# A helical minibinder against a SnoaL-like domain

The target was a SnoaL-like domain-containing protein from Actinomycetes.

Target sequence: MVYEVPSPVQASVDATNAGDLEAFLASFTPDGVVDDWGRVFTGPAEITEWSNNEYIGKKLTLEVTSTRSEGDVTTVIADVGGDGFNGPSTFIYAVDGDRVARMTIRE

Starting binder, 75 residues: NELRELLERLRERYSEEELRRFVYHIRRFKAMVRDARKNGEEARKNALSFFASMLKYMKSKGLTDEEIIELYRAA

Predicted structure:
């Protein structure tokens, strides 16, 4: 699918698909947040541990099927693959400047 | 069934969305346990790490140990 999202969202998706933890972390603001179905991880140390256990470490892949941006919020629907939970998921990105302040994962 | 009855009791304190998140986490944990039984030490460490994170989350939302055990048994 061809799609357009803000550059920090594209960087997050690309880093995920490349299995690149350093690039994934770099897409966030310094106090960036992952909200995984209500479990919250703040800052690079917490996000790294979560990612190693459940995200990059599970080789997640995102096949983007829909995008929508309104203001500072970009919603990406993707078919999730990899060694963890698979299937369609909604990724909601709150952008602050050229970085992601919050990545929220839902149904 | 037992899950439906439990969720009906919990609706006094939680939204439908919060309840779906609880059930999601329990079912994901059960899947990780099944994976850990078939695979090695790394899978077991991942399941324990997930369990600790899930327990912290659920207690932060006010679930009691008994309610968490009931969810595990019912979901």
């Amino acid at each position: 699918m061809v799609y357009e999202v803000p550059s920090p969202v594209q960087a997050s998706v690309d880093a995920t698909n490349a299995g690149d933890l350093e690039a994934f972390l770099a897409s966030f603001t310094p106090d960036g947040v992952v909200d995984d179905w209500g479990r919250v991880f703040t800052g690079p140390a917490e996000i790294t541990e979560w990612s190693n256990n459940e995200y990059i470490g599970k080789k997640l892949t995102l096949e983007v099927t829909s995008t929508r941006s309104e203001g500072d919020v970009t919603t990406v629907i993707a078919d999730v693959g990899g060694d963890g939970f698979n299937g369609p998921s909604t990724f909601i990105y709150a952008v602050d400047g050229d970085r992601v302040a919050r990545m929220t994962i839902r149904e | 069934n037992e899950l439906r009855e439990l969720l009906e009791r919990l609706r006094e304190r939680y939204s439908e969305e919060e309840l779906r998140r609880f059930v999601y986490h329990i079912r994901r944990f059960k899947a990780m346990v099944r994976d850990a039984r078939k695979n090695g030490e790394e899978a077991r460490k991942n399941a324990l790490s997930f369990f600790a994170s899930m327990l912290k989350y659920m207690k932060s939302k006010g679930l009691t140990d008994e309610e968490i055990i009931e969810l595990y048994r019912a979901a």

Nothing here was measured in an experiment: every structure and every judgment about binding came from computation.

The site centred on the target's loop residues W37 and G38 and the adjoining strand residue R39. Around them lay the acidic D36, E54 and E107, the basic K58 and R106, the aromatic F41 and F85, and the polar N53.

The starting binder met this surface with two helices. On helix 2, R21, Y24 and H25 gathered around target W37, R20 paired with target E107, and R28 formed salt bridges to target D36 and E54. On helix 3, F50, S53 and Y57 lined up along target R39, while S49 hydrogen-bonded to target N53. Each round edited the running best and was compared with it.

## Beside target W37 and R39

Round 1 changed Y to H at position 24, and computed binding went up. The tyrosine on helix 2 had rested against target W37, whereas histidine touched both W37 and F85. Next door, binder H25 gained a hydrogen bond to the W37 backbone. The smaller ring may have let the helix settle more snugly against the loop, and this design became the running best.

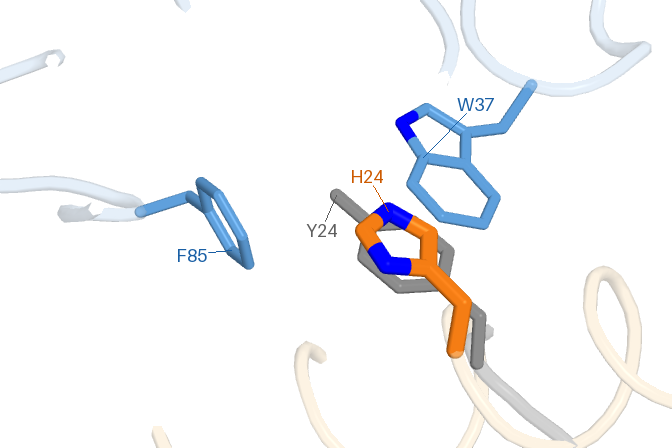
Y to H at position 24 beside target W37 and F85, with the old side chain gray, the new one orange and target residues blue. Only one of the repeated predictions is pictured each time, with dashes for its possible hydrogen bonds; only those that persist from model to model count as bonds in the text.

Round 2, S to Y at position 53, was predicted to weaken binding greatly. The serine on helix 3 had hydrogen-bonded to target R39, and with tyrosine the binder could not be placed reliably. A large ring probably had no room where a short hydroxyl side chain had fitted. Serine stayed.

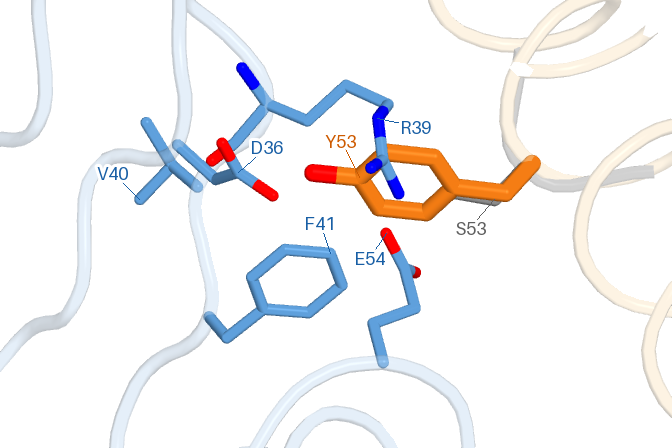
S to Y at position 53, laid onto the earlier pose, with target D36, R39, V40, F41 and E54.

Round 3 combined H to Y at position 24 with H to Q at position 25, and computed binding fell sharply. The restored tyrosine lost touch with target F85. Glutamine preserved the hydrogen bond to the target W37 backbone and the contact with R39, but lacked histidine's packing against W37. On helix 3, packing against target R39 passed from Y57 to S53. Because the pair also undid the first round's gain, glutamine's share of the loss was uncertain. Neither edit was kept.

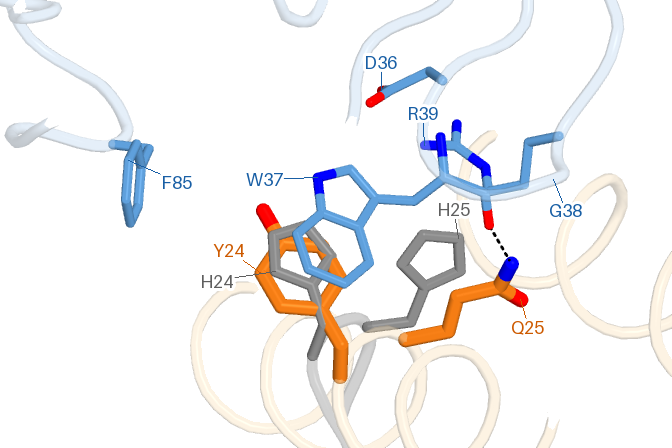
H to Y at position 24 and H to Q at position 25, with target D36, W37, G38, R39 and F85.

In round 4, H to L at position 25 was expected to hurt. Leucine still lay against target W37 and R39, but its hydrocarbon side chain could not hydrogen-bond to the W37 backbone. Binder Y57 also lost contact with R39. Packing alone seemed an incomplete substitute for histidine, which was retained.

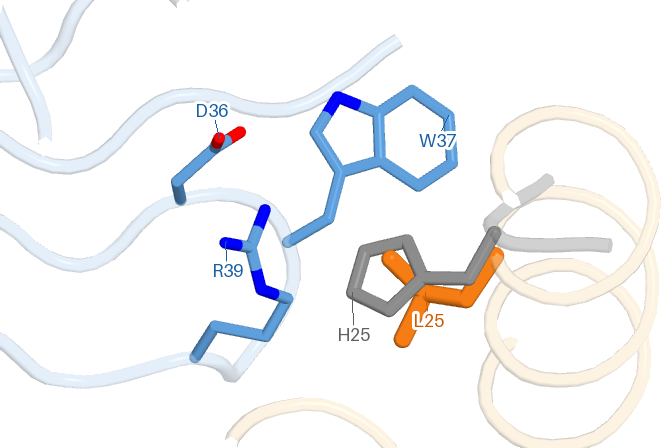
H to L at position 25, with target D36, W37 and R39.

Round 5 changed H to Y at position 25, giving what was expected to be a much weaker binder. Histidine's hydrogen bond and its contacts with target W37 and R39 gave way to a complex with no dependable arrangement. Tyrosine also offers a ring and a polar group, but its longer reach may have been too much so near the target backbone. The edit was dropped.

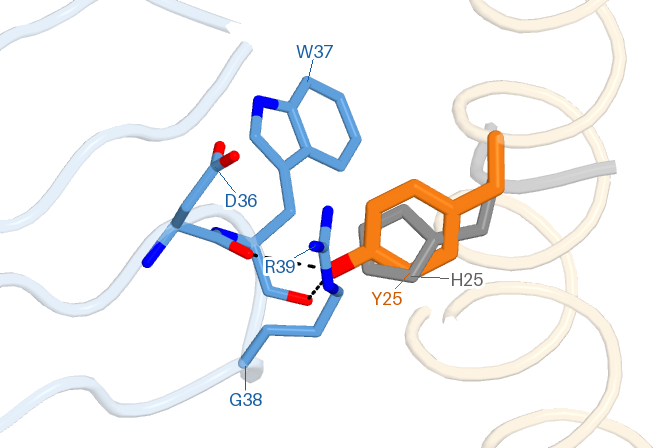
H to Y at position 25, with target D36, W37, G38 and R39.

## Along helix 3

With N to Q at position 46 in round 6, computed binding went down steeply. Asparagine had sat against target N53, while glutamine met W37, G38 and R106 in a shifted pose, and binder H25 lost its hydrogen bond to the W37 backbone. The rearrangement plausibly accounted for the loss, though the contacts did not reveal why one extra methylene should provoke it. Asparagine remained.

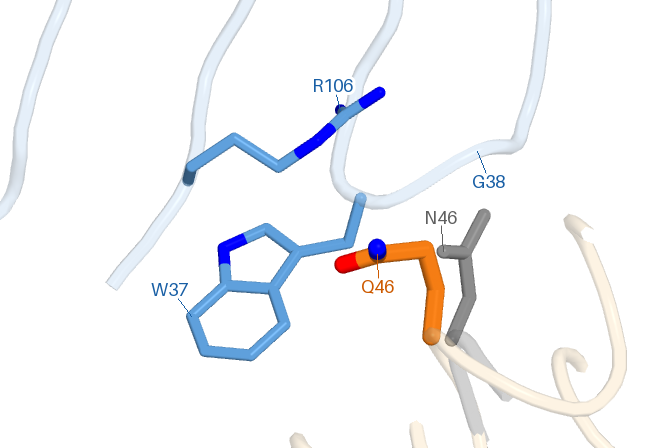
N to Q at position 46, with the old binder laid onto the new pose near target W37, G38 and R106.

Round 7 made the edit Y to H at position 57, which was predicted to weaken binding considerably. Tyrosine had covered target G38 and R39, but histidine reached only R39. Glycine leaves the backbone exposed, and a broad, less polar ring may have suited that flat patch better. The running best was unchanged.

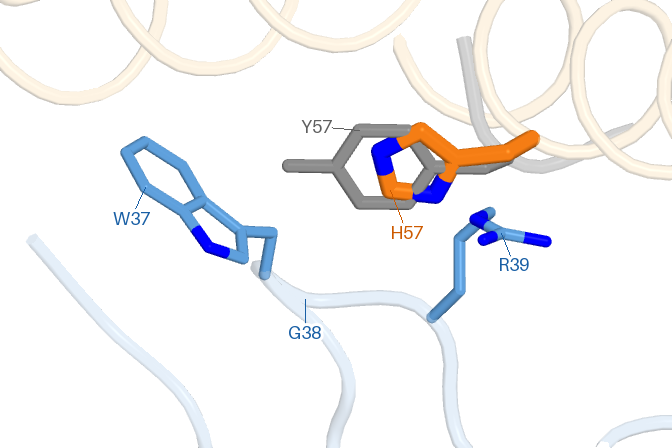
Y to H at position 57, with target W37, G38 and R39.

## The acidic patch at target D36 and E54

Round 8 paired R to E at position 28 with F to Y at position 50, and together they were expected to hurt badly. Binder R28 had bridged target D36 and E54 and touched F85, despite the nearby positive charge of R39. Binder F50 had leaned on target R39 and E54. The variant had no credible docked position and was discarded. Placing glutamate beside two carboxylates was a likely cause, although the added hydroxyl at position 50 could also have contributed.

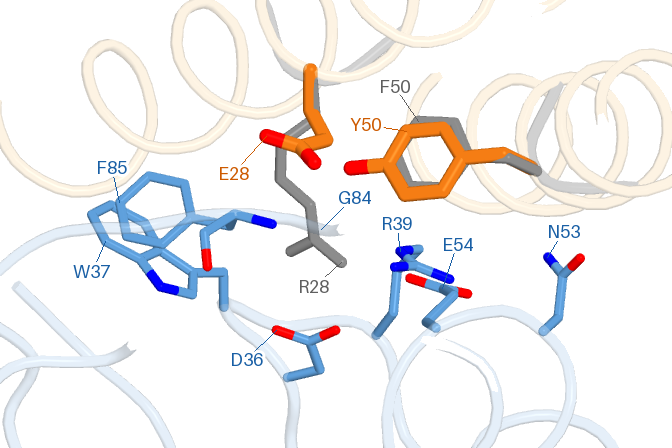
R to E at position 28 and F to Y at position 50, laid onto the earlier pose, with target residues including D36, R39, E54 and F85.

Round 9 tried R to N at position 28 and F to D at position 50; computed binding dropped far below that of the running best. Again the binder's placement was unresolved. Short, neutral asparagine could not reproduce arginine's salt bridges, and aspartate replaced a packing ring with a negative charge near target E54. Either might have been enough to disrupt the interface, and neither was carried forward.

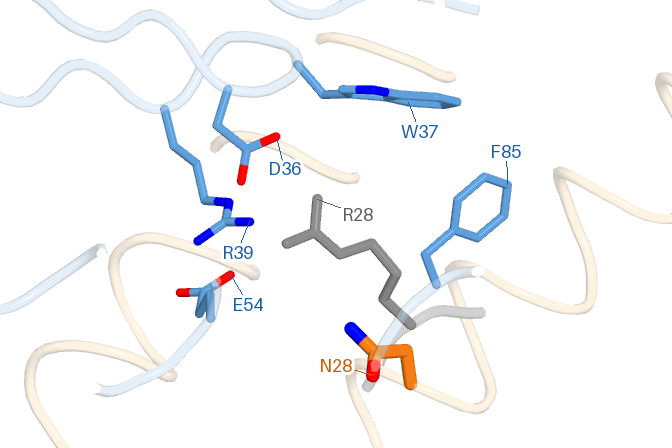
R to N at position 28, with target D36, W37, R39, E54 and F85.

## The charged rim and the target G38–R39 surface

In round 10, R to G at position 20 and Y to L at position 57 were predicted to weaken binding severely. Arginine had packed and formed a salt bridge with target E107, whereas glycine only grazed W37. Leucine kept tyrosine's contacts with target G38 and R39. The lost charge pair, glycine's tendency to loosen a helix and the missing flat ring were all possible causes. Both edits were set aside.

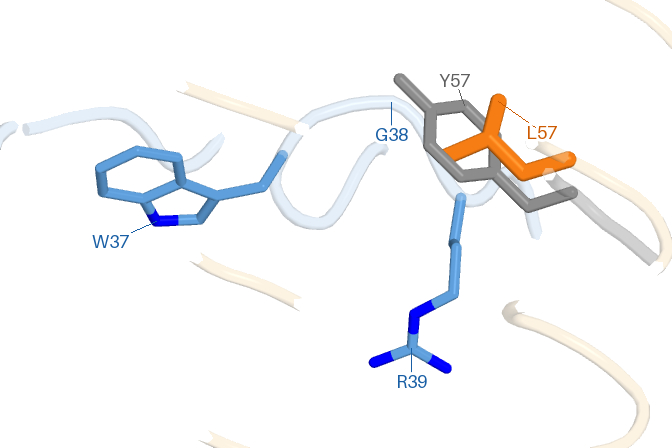
Y to L at position 57, with target W37, G38 and R39.

Round 11 joined R to L at position 20 with F to Q at position 50, and the result was expected to be a far weaker binder. No trustworthy pose emerged. Leucine could not pair with target E107, and glutamine offered a flexible amide where phenylalanine had rested on target R39 and E54. The variant was rejected like the other F50 replacements, hinting that the ring mattered, although each of them had included a second edit.

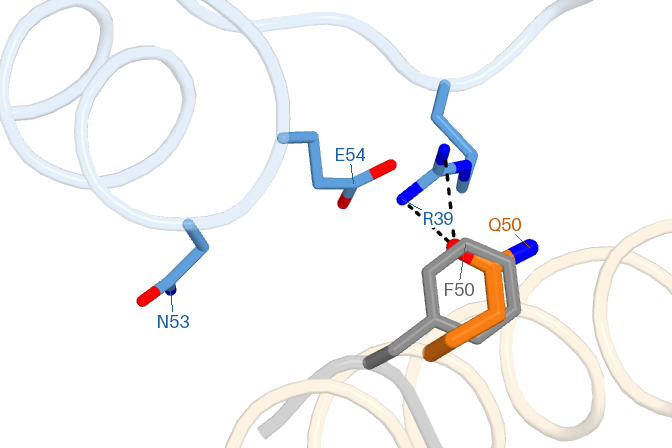
F to Q at position 50, with target R39, N53 and E54.

Round 12 introduced R to Q at position 21 and Y to F at position 57, a combination predicted to strengthen binding. Glutamine maintained contact with target W37 while removing a positive charge beside target R106. Binder E17 now formed a salt bridge with R106, and binder R20 lost its bridge to target E107. Phenylalanine covered target G38 and R39 as tyrosine had, so those contacts did not need the hydroxyl. Relief of charge repulsion was a reasonable explanation, but neither edit was tested alone. Both entered the running best.

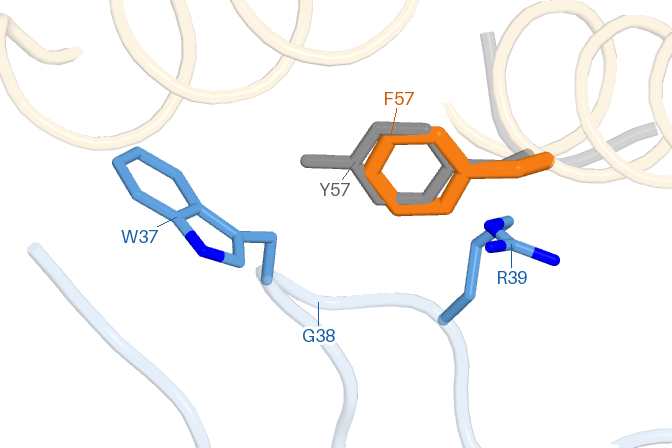
Y to F at position 57, with target W37, G38 and R39.

## Polar partners of target R39 and R106

Round 13 brought R to F at position 20 and S to D at position 53, and computed binding went down by a wide margin. Position 20 was peripheral both before and after. Aspartate replaced serine's hydrogen bond and packing at target R39 with a salt bridge, but it also sat close to the negative charge of target E54. That repulsion may have outweighed the new attraction, though an effect of phenylalanine could not be excluded. The pair was dropped.

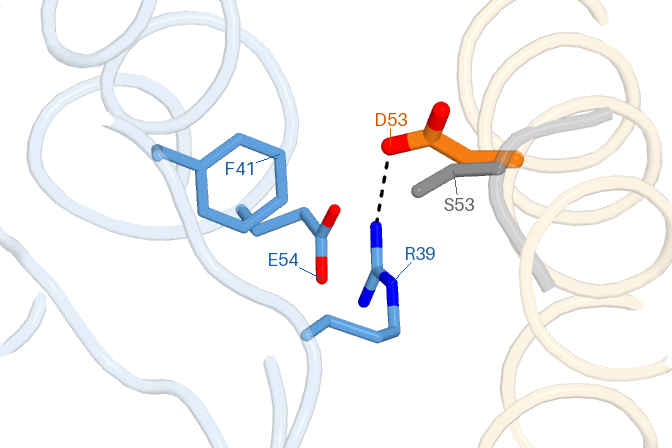
S to D at position 53, with target R39, F41 and E54.

The edit in round 14, S to T at position 53, was expected to hurt. Threonine preserved the hydrogen bond to target R39 but lost serine's packing there. Its extra methyl group perhaps made the close approach awkward, and serine stayed.

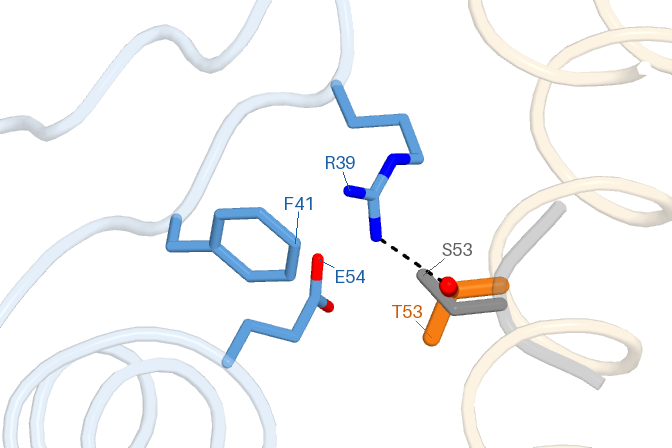
S to T at position 53, with target R39, F41 and E54.

Round 15 changed E to Q at position 17 and left computed binding about level. The salt bridge from helix 2 to target R106 dwindled to a glancing contact. Meanwhile, binder R20 regained its bridge to target E107, and a backbone hydrogen bond linked binder N46 with target N53. These rim contacts appeared to compensate for one another. With no clear gain, E17 was retained.

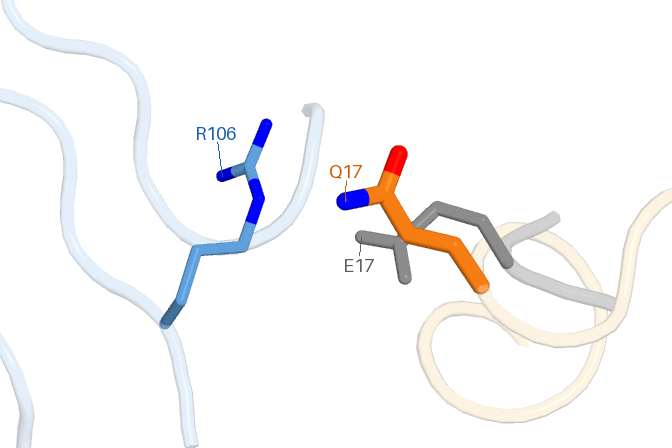
E to Q at position 17, with target R106.

In round 16, N to S at position 46 and S to T at position 53 were expected to make little difference. Either residue at position 46 merely brushed target N53 and K58. Threonine held the hydrogen bond to target R39 but packed against F41 instead, and binder R20 again paired with target E107. That bridge may have offset a cost of threonine. The running best stood.

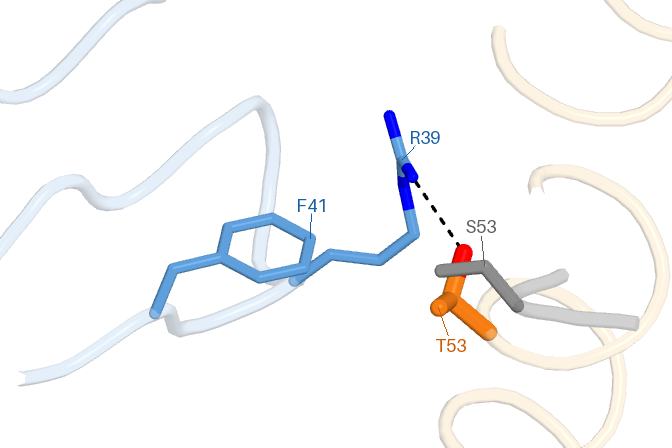
S to T at position 53, with target R39 and F41.

## Around target W37, G38 and F41

Round 17, H to I at position 24, was predicted to weaken binding drastically. Histidine had lain against target W37, and the isoleucine variant found no well-defined position on the target. Since both histidine and tyrosine had supported a complex, a flat ring probably suited this spot better than a branched aliphatic group. Histidine was kept.

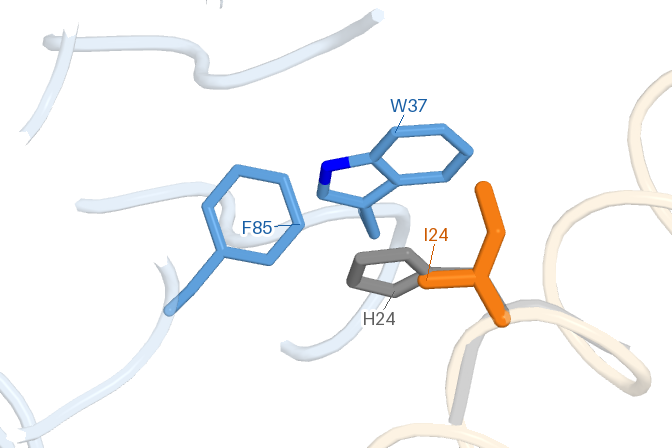
H to I at position 24, laid onto the earlier pose, with target W37 and F85.

After F to H at position 57 in round 18, computed binding went down. Histidine retained the contacts with target G38 and R39 and even added a hydrogen bond to the G38 backbone, so the contacts alone did not explain the decline. One inference, consistent with round 7, was that shielding a polar ring from water cost more than it returned. Phenylalanine remained.

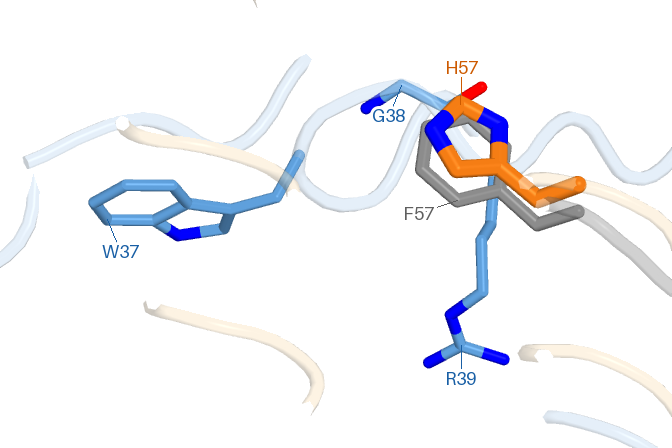
F to H at position 57, with target W37, G38 and R39.

Round 19 combined E to R at position 5 with S to T at position 53, and the variant was expected to be a weaker binder. Position 5, on helix 1, had no lasting contact with the target in either form. Threonine hydrogen-bonded to target R39 and shifted its packing to F41. The outcome resembled that of threonine alone, although an indirect effect of the charge reversal remained possible. Neither edit was adopted.

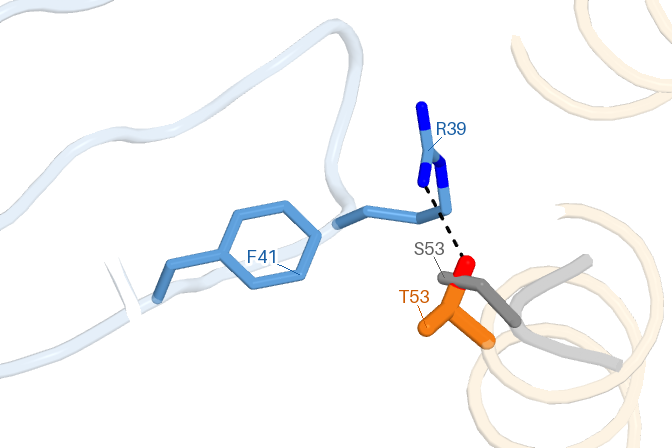
S to T at position 53, beside target R39 and F41.

## The interface as a whole

The best design overall came from round 12 and was expected to be a much stronger binder than the start, with a confidently predicted interface. It carried R to Q at position 21, Y to H at position 24 and Y to F at position 57.

Final binder: NELRELLERLRERYSEEELRQFVHHIRRFKAMVRDARKNGEEARKNALSFFASMLKFMKSKGLTDEEIIELYRAA

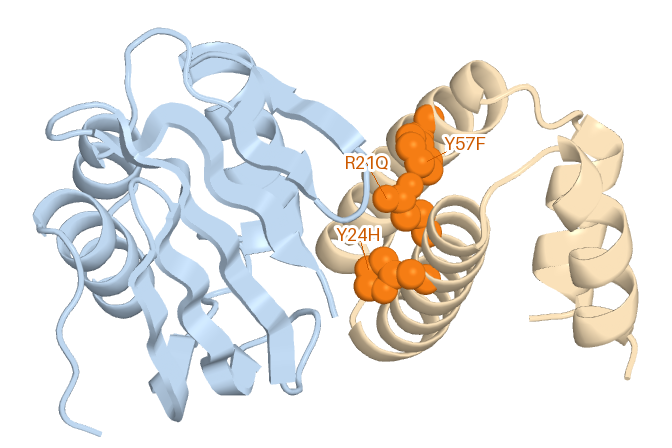
The whole final complex, with the target pale blue, the binder pale orange and side chains that differ from the start as orange spheres.

The predictions favored a binder that enclosed target W37 and R39 with closely fitted side chains. On helix 2, that meant compact histidine rings at positions 24 and 25, with arginine at 28 facing target D36 and E54. On helix 3, it meant phenylalanine at 50, a small hydrogen-bonding serine at 53, and a broad, mostly nonpolar ring at 57 over target G38 and R39. Neutral glutamine at 21 appeared to suit the neighbourhood of target R106. The evidence for positions 21, 28 and 50 came only from paired edits, while the rim salt bridges from positions 17 and 20 seemed able to stand in for each other.

The predictions disfavored isoleucine at 24, leucine or tyrosine at 25, glutamine at 46, added bulk at 53 and histidine at 57. They also went against designs that put acidic side chains near target D36 and E54. At the centre of this site, they favored side chains of matching size and polarity, even over replacements that offered a new hydrogen bond or salt bridge.